Antibody Fv substitutions against a host cell division inhibitor Icd-like protein

The target was a host cell division inhibitor Icd-like protein from Gammaproteobacteria.

Target sequence (residues written without a prefix): MREQPPTRHRPTLYLVYATPLADGRTVKDTVAARDEDEAYQKARELYPRDRFAVTVYLQSADDD

Starting Fv (heavy chain H: and light chain L:, each numbered sequentially): VH: QVQLKESGPGLVAPSQSLSITCTVSGFSLSRSEVSWIRQPPGKGLEWLGVIFRGGEAAYNSAFLSRLSISKDNSKSQVFLKMNSLQTDDTAIYYCVRTKNIRLDVWGAGTTVTVSS VL: DVLMTQTPLSLPVSLGDQASISCRSSQSLLFNPGINLLEWYLQKPGQSPQLLIYKASNRYSGVPDRFSGSGSGTDFTLKINRVEAEDLGLYYCFQVFSAIRTFGGGTKLEIK

Computed backbone of the complex, before any changes:
Amino acid sequence: MREQPPTRHRPTLYLVYATPLADGRTVKDTVAARDEDEAYQKARELYPRDRFAVTVYLQSADDD
Amino acid sequence: QVQLKESGPGLVAPSQSLSITCTVSGFSLSRSEVSWIRQPPGKGLEWLGVIFRGGEAAYNSAFLSRLSISKDNSKSQVFLKMNSLQTDDTAIYYCVRTKNIRLDVWGAGTTVTVSS
Amino acid sequence: DVLMTQTPLSLPVSLGDQASISCRSSQSLLFNPGINLLEWYLQKPGQSPQLLIYKASNRYSGVPDRFSGSGSGTDFTLKINRVEAEDLGLYYCFQVFSAIRTFGGGTKLEIK
């Protein structure tokens, strides 16, 4: 079975990469979430789809 | 296994429009990004644009007026449409999965020749 | 758009040489302290490009340790410590700081 990352009680940090659709500079942010789908939902609360392109990714995955 | 396959017209007359379909398998378009990249003969890579998991797109400014990228998540298809083709639009066109902002899986590409 | 300038355009080498390729961006690619959103790709003859380096200095899985990336902000370097025949081809830097991504012009690594 898939091993869990560090304990579920300590939130996993996801990097948020938000770019205004009007060709603004990329805004960086972080959100704490249980998985990528929850991270995306939280990011969309901050960066609405009608104004921003949003990518989220697990910060530690970039170091693998 | 992750695959992307481009399907385009091959030969297009100048001033006409280009449509290329990228069919993907082994991953979900609702959770991934797909980029379009082309390479003219004997030249370097040119990034055309990206469609994000949410369906919004960003485009290379040089193509903004004539390029459109869209997708249908349920059909696992991404679409490239480019208007007003000229001979210097001759290139191999790639669709590429973008994961963690990296271009990790490339299609084999489809050659488009713009000639009268 | 972020302009990416690669030098040199052509880099003739002998096998076993060290090779060095420069990439400069028109804007800083520094996203976080220690995180520069700059990637390096290799296109071998007749093949699709493949990722070598991400975040300016991280080797992608399966990439030999003779490849190293360095730099921060606007100035970046890819080094190949001992060039092998399989390393020949076209090298590209690629910025992913902006949603409008851009490639450098490419560097052809070829035998003298």
């Amino acid at each position: 079975m898939r091993e869990q990352p560090p304990t579920r009680h300590r939130p996993t940090l996801y990097l948020v990469y938000a770019t205004p659709l009007a060709d603004g500079r990329t805004v960086k942010d972080t959100v704490a979430a249980r998985d990528e789908d929850e991270a995306y939902q939280k990011a969309r609360e901050l960066y609405p789809r009608d104004r921003f392109a949003v990518t989220v990714y697990l910060q530690s995955a970039d170091d693998d | 296994q992750v695959q992307l396959k481009e399907s385009g017209p091959g030969l297009v007359a100048p001033s006409q429009s280009l449509s290329i379909t990228c069919t993907v398998s082994g991953f979900s378009l609702s959770r991934s990004e797909v980029s379009w990249i082309r390479q003219p003969p004997g030249k370097g890579l040119e990034w055309l644009g990206v469609i994000f998991r949410g369906g919004e797109a960003a485009y290379n400014s040089a193509f903004l007026s004539r390029l459109s990228i869209s997708k249908d998540n349920s059909k696992s298809q991404v679409f490239l449409k480019m208007n007003s083709l000229q001979t210097d639009d001759t290139a191999i066109y790639y669709c590429v999965r973008t994961k963690n902002i990296r271009l990790d899986v490339w299609g084999a590409g489809t050659t488009v020749t713009v000639s009268s | 758009d972020v302009l990416m300038t690669q030098t040199p355009l052509s880099l003739p080498v002998s096998l076993g040489d060290q090779a060095s390729i420069s990439c400069r961006s028109s804007q800083s690619l520094l996203f976080n302290p220690g995180i520069n959103l700059l990637e390096w790709y290799l296109q071998k003859p007749g093949q699709s490009p493949q990722l070598l380096i991400y975040k300016a200095s991280n080797r992608y899985s399966g990439v030999p340790d003779r490849f190293s990336g360095s730099g921060s902000g606007t100035d970046f370097t890819l080094k190949i410590n001992r060039v092998e025949a399989e390393d020949l081809g076209l090298y590209y830097c690629f910025q992913v700081f902006s949603a409008i991504r851009t490639f450098g012009g490419g560097t052809k690594l070829e035998i003298k």

Nothing was measured; all structures and binding effects here are computed predictions.

Candidate 1 combined H:E56D and L:L37D. In CDR-H2, H:E56 had formed a salt bridge with R44, hydrogen-bonded to the V54 backbone and rested against L21 and A53. In CDR-L1, L:L37 had lain against Y17. Predicted affinity decreased relative to the reference, the best design so far, which was still the starting Fv. No reliable binding pose emerged. Shortening the acid or placing a charge beside an aromatic ring could each have been responsible.

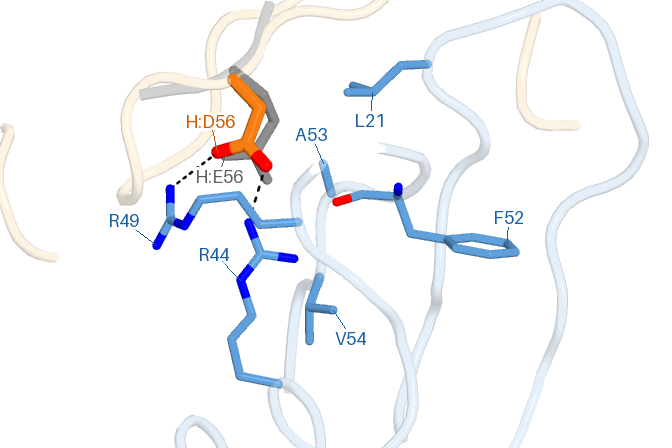
H:E56D near L21, R44, R49 and A53, with the old side chain in gray, the new one in orange and target residues in blue. Throughout, dashed lines are the polar contacts of just the one model drawn; the description keeps to bonds found in a majority of the models.

Candidate 2 paired H:E33T with L:F97R. H:E33, in CDR-H1, had hydrogen-bonded to T55, while L:F97, in CDR-L3, had made backbone hydrogen bonds with Y17 and T26. This binder was expected to bind far less avidly than the reference. Its placement was uncertain, so the loss of an acid could not be separated from the arrival of a long, positive side chain.

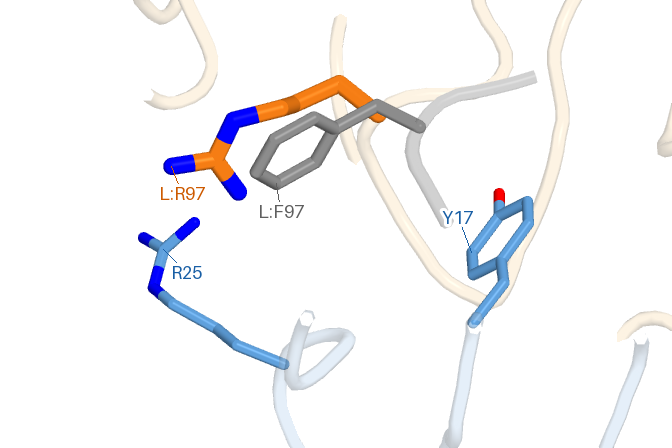
L:F97R near Y17 and R25, overlaid on the earlier design's pose.

Candidate 3 carried L:L37F alone, replacing the leucine that had packed against Y17. Its modelled grip neither tightened nor loosened appreciably, and the reference was kept. The phenylalanine leaned on L15 instead, apparently trading one hydrophobic contact for another of similar value.

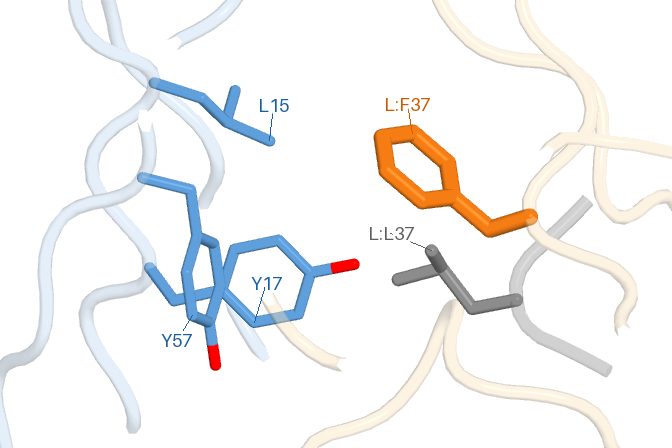
L:L37F among L15, Y17 and Y57.

Candidate 4 joined H:E33Q to L:N32F. H:E33 had hydrogen-bonded to T55, and L:N32, in CDR-L1, had both touched and hydrogen-bonded to K28. Computed affinity fell relative to the reference, and no dependable pose was found. Glutamine removed a negative charge, and phenylalanine could not accept a hydrogen bond from lysine as asparagine can; either change might have mattered.

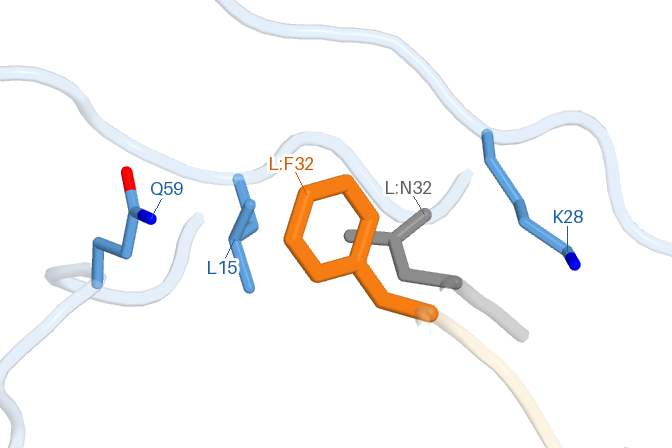
L:N32F near L15, K28 and Q59.

Candidate 5 introduced L:F97P, where the phenylalanine had made backbone hydrogen bonds with Y17 and T26. The binder was predicted to bind more avidly and became the reference. The pose shifted, with the proline hydrogen-bonding only to T26, including a bond between the two backbones. H:E33 now packed against T55, and H:E56 gained packing and a salt bridge with R49 while losing A53 and V54. Proline may have stiffened CDR-L3 in a shape suited to the target loop, although the gain could also have come from the repositioned heavy chain.

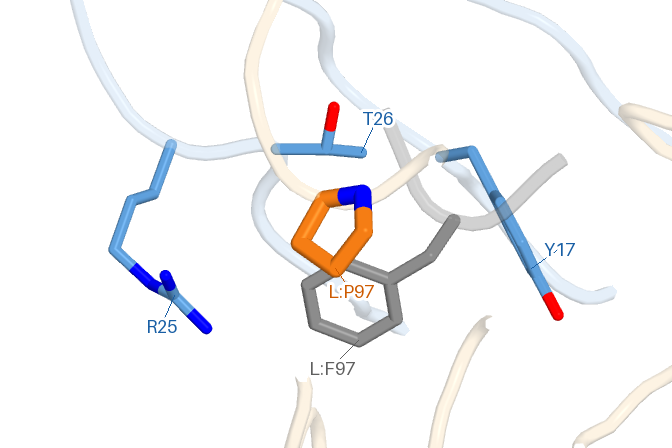
L:F97P beside Y17, R25 and T26.

Candidate 6 made H:E33D, shortening the glutamate that had packed against and hydrogen-bonded to T55. The modelled grip tightened, and this design, retaining L:F97P, became the reference. The aspartate only grazed T55. Elsewhere, H:R31 gained a salt bridge with E36, H:E56 regained A53, and H:R53 lost its bridge to D37. A shorter side chain that kept its charge perhaps let the neighbouring loops settle better, since its own contacts did not explain the gain.

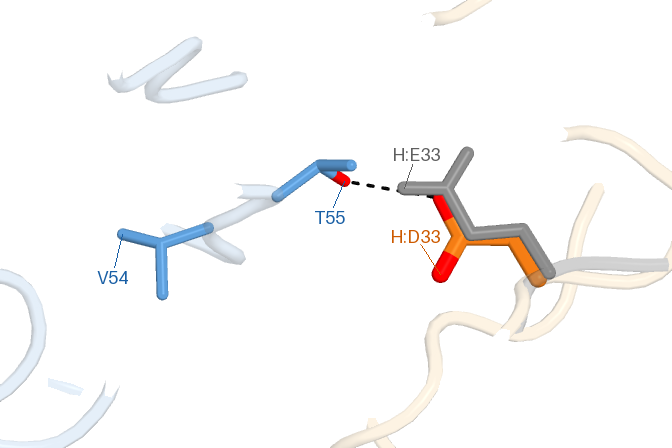
H:E33D beside V54 and T55.

Candidate 7 tested H:G54Y in CDR-H2, where the glycine had made a backbone hydrogen bond with R49. Predicted affinity dropped sharply relative to the reference, and the complex could not be modelled with confidence. Glycine permits close approach and unusual backbone angles, so a tyrosine probably crowded the target or distorted the loop.

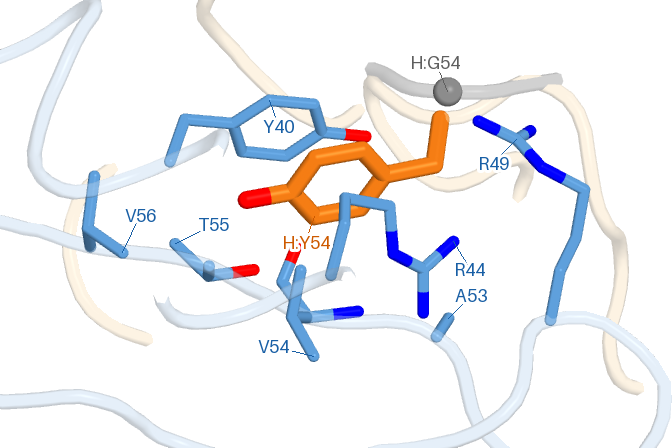
H:G54Y overlaid on the earlier design's pose, near Y40, R44, R49 and V54.

Candidate 8 carried H:E56D by itself. The glutamate had by now bridged both R44 and R49 while lying against L21, R49 and A53. This binder was expected to bind much less avidly than the reference, and it had no reliable pose. With the charge unchanged, the likely problem was reach: aspartate, one methylene shorter, may have been unable to engage both arginines.

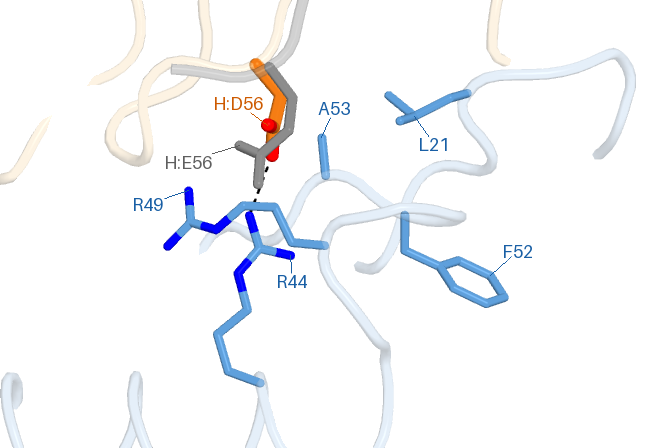
H:E56D near L21, R44, R49 and A53.

Candidate 9 combined H:G54Y with L:I35L. The glycine had made its backbone bond with R49, whereas L:I35, in CDR-L1, had only brushed K28. The computed grip loosened greatly, again without a trustworthy pose. H:G54Y alone had been similarly damaging, so the leucine evidently offered no rescue, and its own effect remained unknown.

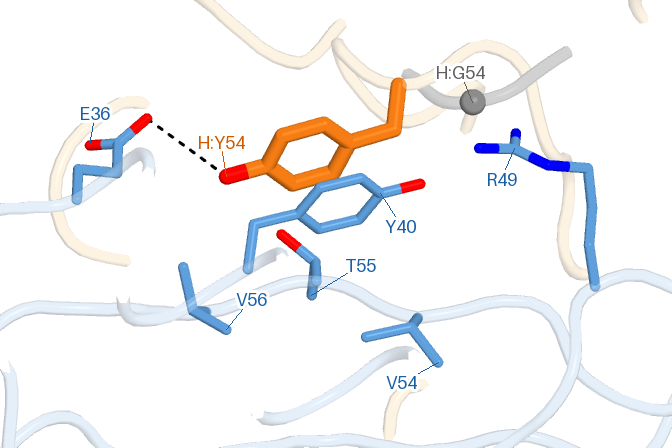
H:G54Y near E36, Y40, R49 and V54.

Candidate 10 made H:R102K in CDR-H3. The arginine had held D62, in the target's acidic tail, through a salt bridge and a hydrogen bond to its backbone. Predicted affinity decreased relative to the reference. Lysine scarcely reached D62, suggesting that positive charge was not enough. Arginine's longer reach and broad guanidinium group probably let it engage side chain and backbone together.

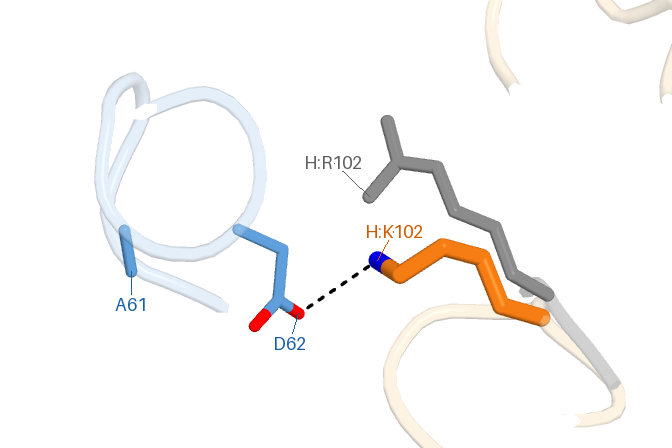
H:R102K beside A61 and D62.

Candidate 11 paired H:R53K with L:P97Y. In CDR-H2, H:R53 had formed a salt bridge with E36 and packed against Y40, both on a target helix, while L:P97 had paired with the T26 backbone. The binder was predicted to bind far less avidly than the reference. No convincing pose was obtained, and with both chains altered, this candidate alone could not assign the loss.

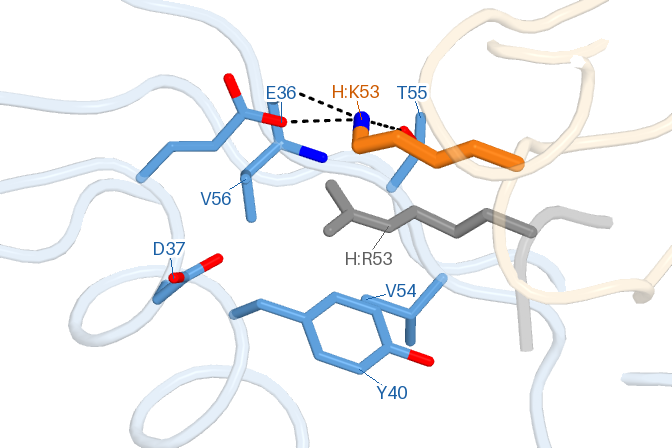
H:R53K near E36, D37 and Y40.

Candidate 12 isolated H:R53K, replacing the arginine that had engaged E36 and Y40. The modelled grip loosened markedly, and the binder's position was uncertain. Lysine kept the charge but lacked the flat guanidinium group that can lie against an aromatic ring, which may have mattered given the other contacts available in this design.

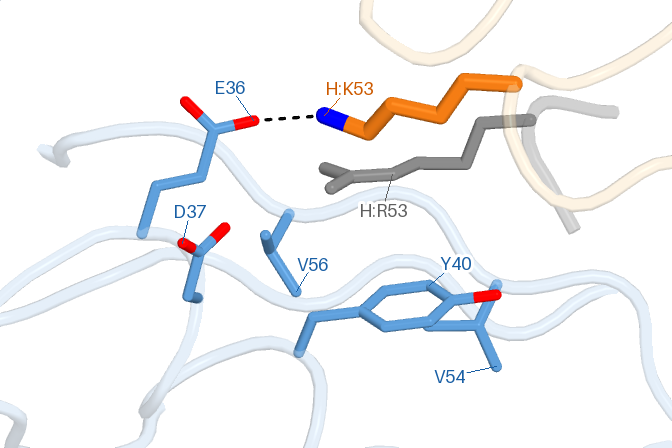
H:R53K with E36, D37, Y40 and V56.

Candidate 13 combined H:R53K with L:P33D. H:R53 had contacted E36 and Y40, while L:P33, in CDR-L1, had made no consistent contact with the target. Predicted affinity increased greatly, and both substitutions were carried into the new reference. H:K53 kept the E36 bridge and Y40 packing, and L:D33 packed against K28 and formed a salt bridge with it. H:I101 gained contact with T55, L:L37 with Y17 and L:Y54 with D64, while L:F31 lost Y17 and T26. Only L:P33D distinguished this design from candidate 12, so the aspartate made the difference, probably by anchoring the light chain at K28. It was never tested alongside H:R53, leaving open whether the lysine helped or was merely tolerated.

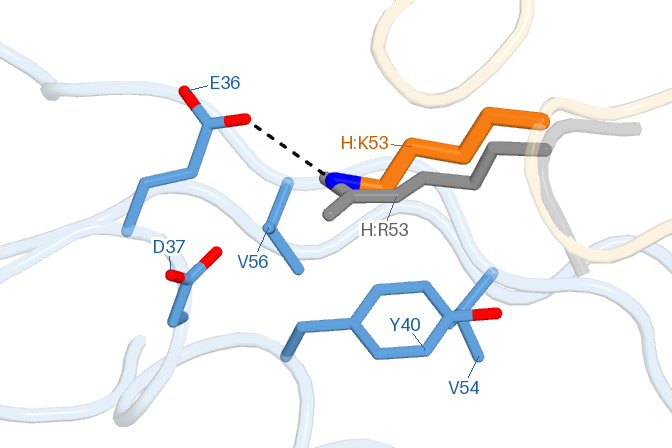
H:R53K beside E36, D37, Y40 and V54.

Candidate 14 brought together H:G54Y and L:P97Y, replacing residues that had made backbone hydrogen bonds with R49 and T26, respectively. This binder was expected to bind much less avidly than the reference and yielded no dependable pose. The result agreed with the earlier losses involving H:G54Y but did not reveal each tyrosine's share.

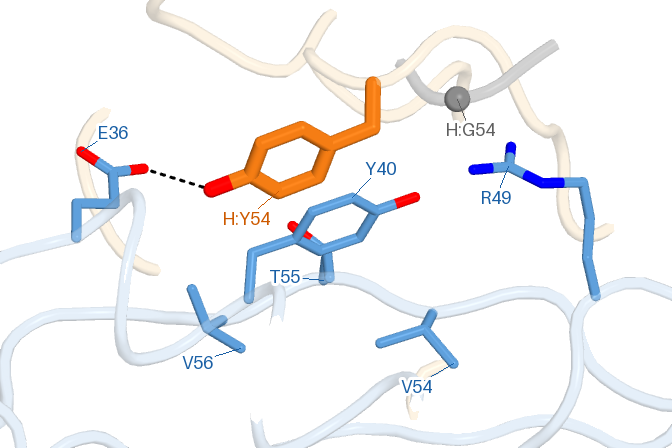
H:G54Y among Y40, R49, V54 and T55.

Candidate 15 carried L:P97Y alone, removing the proline that had paired with T26. The computed grip loosened greatly, and the binder could not be placed reliably. Together with the earlier gain over phenylalanine, this suggested that proline's constrained backbone served this position better than an aromatic ring did.

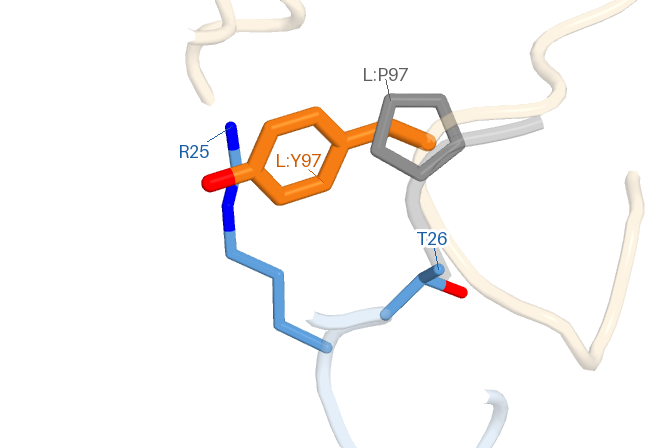
L:P97Y near R25 and T26, overlaid on the earlier design's pose.

Candidate 16 made L:A99F in CDR-L3. The alanine had nestled against P20 and formed a backbone-to-backbone hydrogen bond with G24. Predicted affinity fell far below that of the reference. Phenylalanine packed against T19 and L21 instead, and both original contacts disappeared. H:F52 lost T19 and H:I101 lost T55, while H:K53 gained a bond to the V56 backbone and L:D1 no longer sat near the like-charged D23. The ring probably pushed CDR-L3 away from the target loop, costing more than its new contacts repaid.

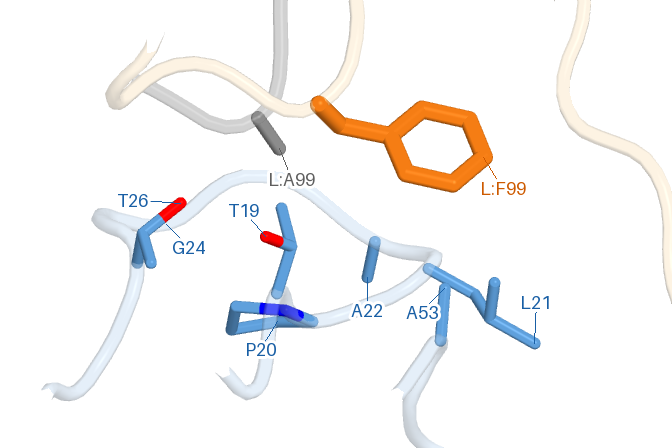
L:A99F among T19, P20, L21 and G24.

The best design overall was candidate 13, carrying H:E33D, H:R53K, L:P33D and L:F97P. It had a confidently modelled interface and was predicted to bind far more strongly than the starting Fv.

Final sequence: VH: QVQLKESGPGLVAPSQSLSITCTVSGFSLSRSDVSWIRQPPGKGLEWLGVIFKGGEAAYNSAFLSRLSISKDNSKSQVFLKMNSLQTDDTAIYYCVRTKNIRLDVWGAGTTVTVSS VL: DVLMTQTPLSLPVSLGDQASISCRSSQSLLFNDGINLLEWYLQKPGQSPQLLIYKASNRYSGVPDRFSGSGSGTDFTLKINRVEAEDLGLYYCFQVPSAIRTFGGGTKLEIK

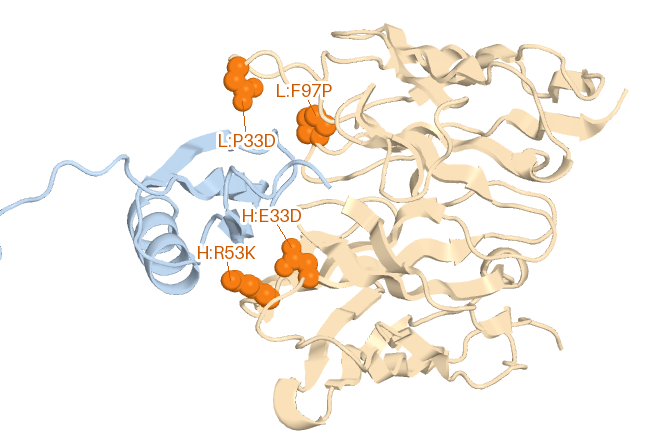
The whole final complex, with the target in pale blue, the binder in pale orange and side chains that differ from the start as orange spheres.

For this target, the predictions favored well-placed charges of the right length: glutamate at H:56 for R44 and R49, arginine at H:102 for D62, and aspartate at L:33 for K28. Aspartate was also preferred at H:33, where it hydrogen-bonded to T55 in the final model. Positive residues at H:31 and H:53 faced the helix bearing E36 and D37, although lysine at H:53 fared well only with L:D33 present.

Where backbones approached closely, the predictions favored compact residues: glycine at H:54 by R49, proline at L:97 by T26, and alanine at L:99 by P20 and G24. Hydrophobic H:F52, H:I101 and L:L37 covered the target's strands, and L:37 accepted either leucine or phenylalanine. The predictions argued against aromatic bulk at H:54, L:97 and L:99, against shortening H:E56 or H:R102, and against assuming that a substitution is harmless because it preserves charge.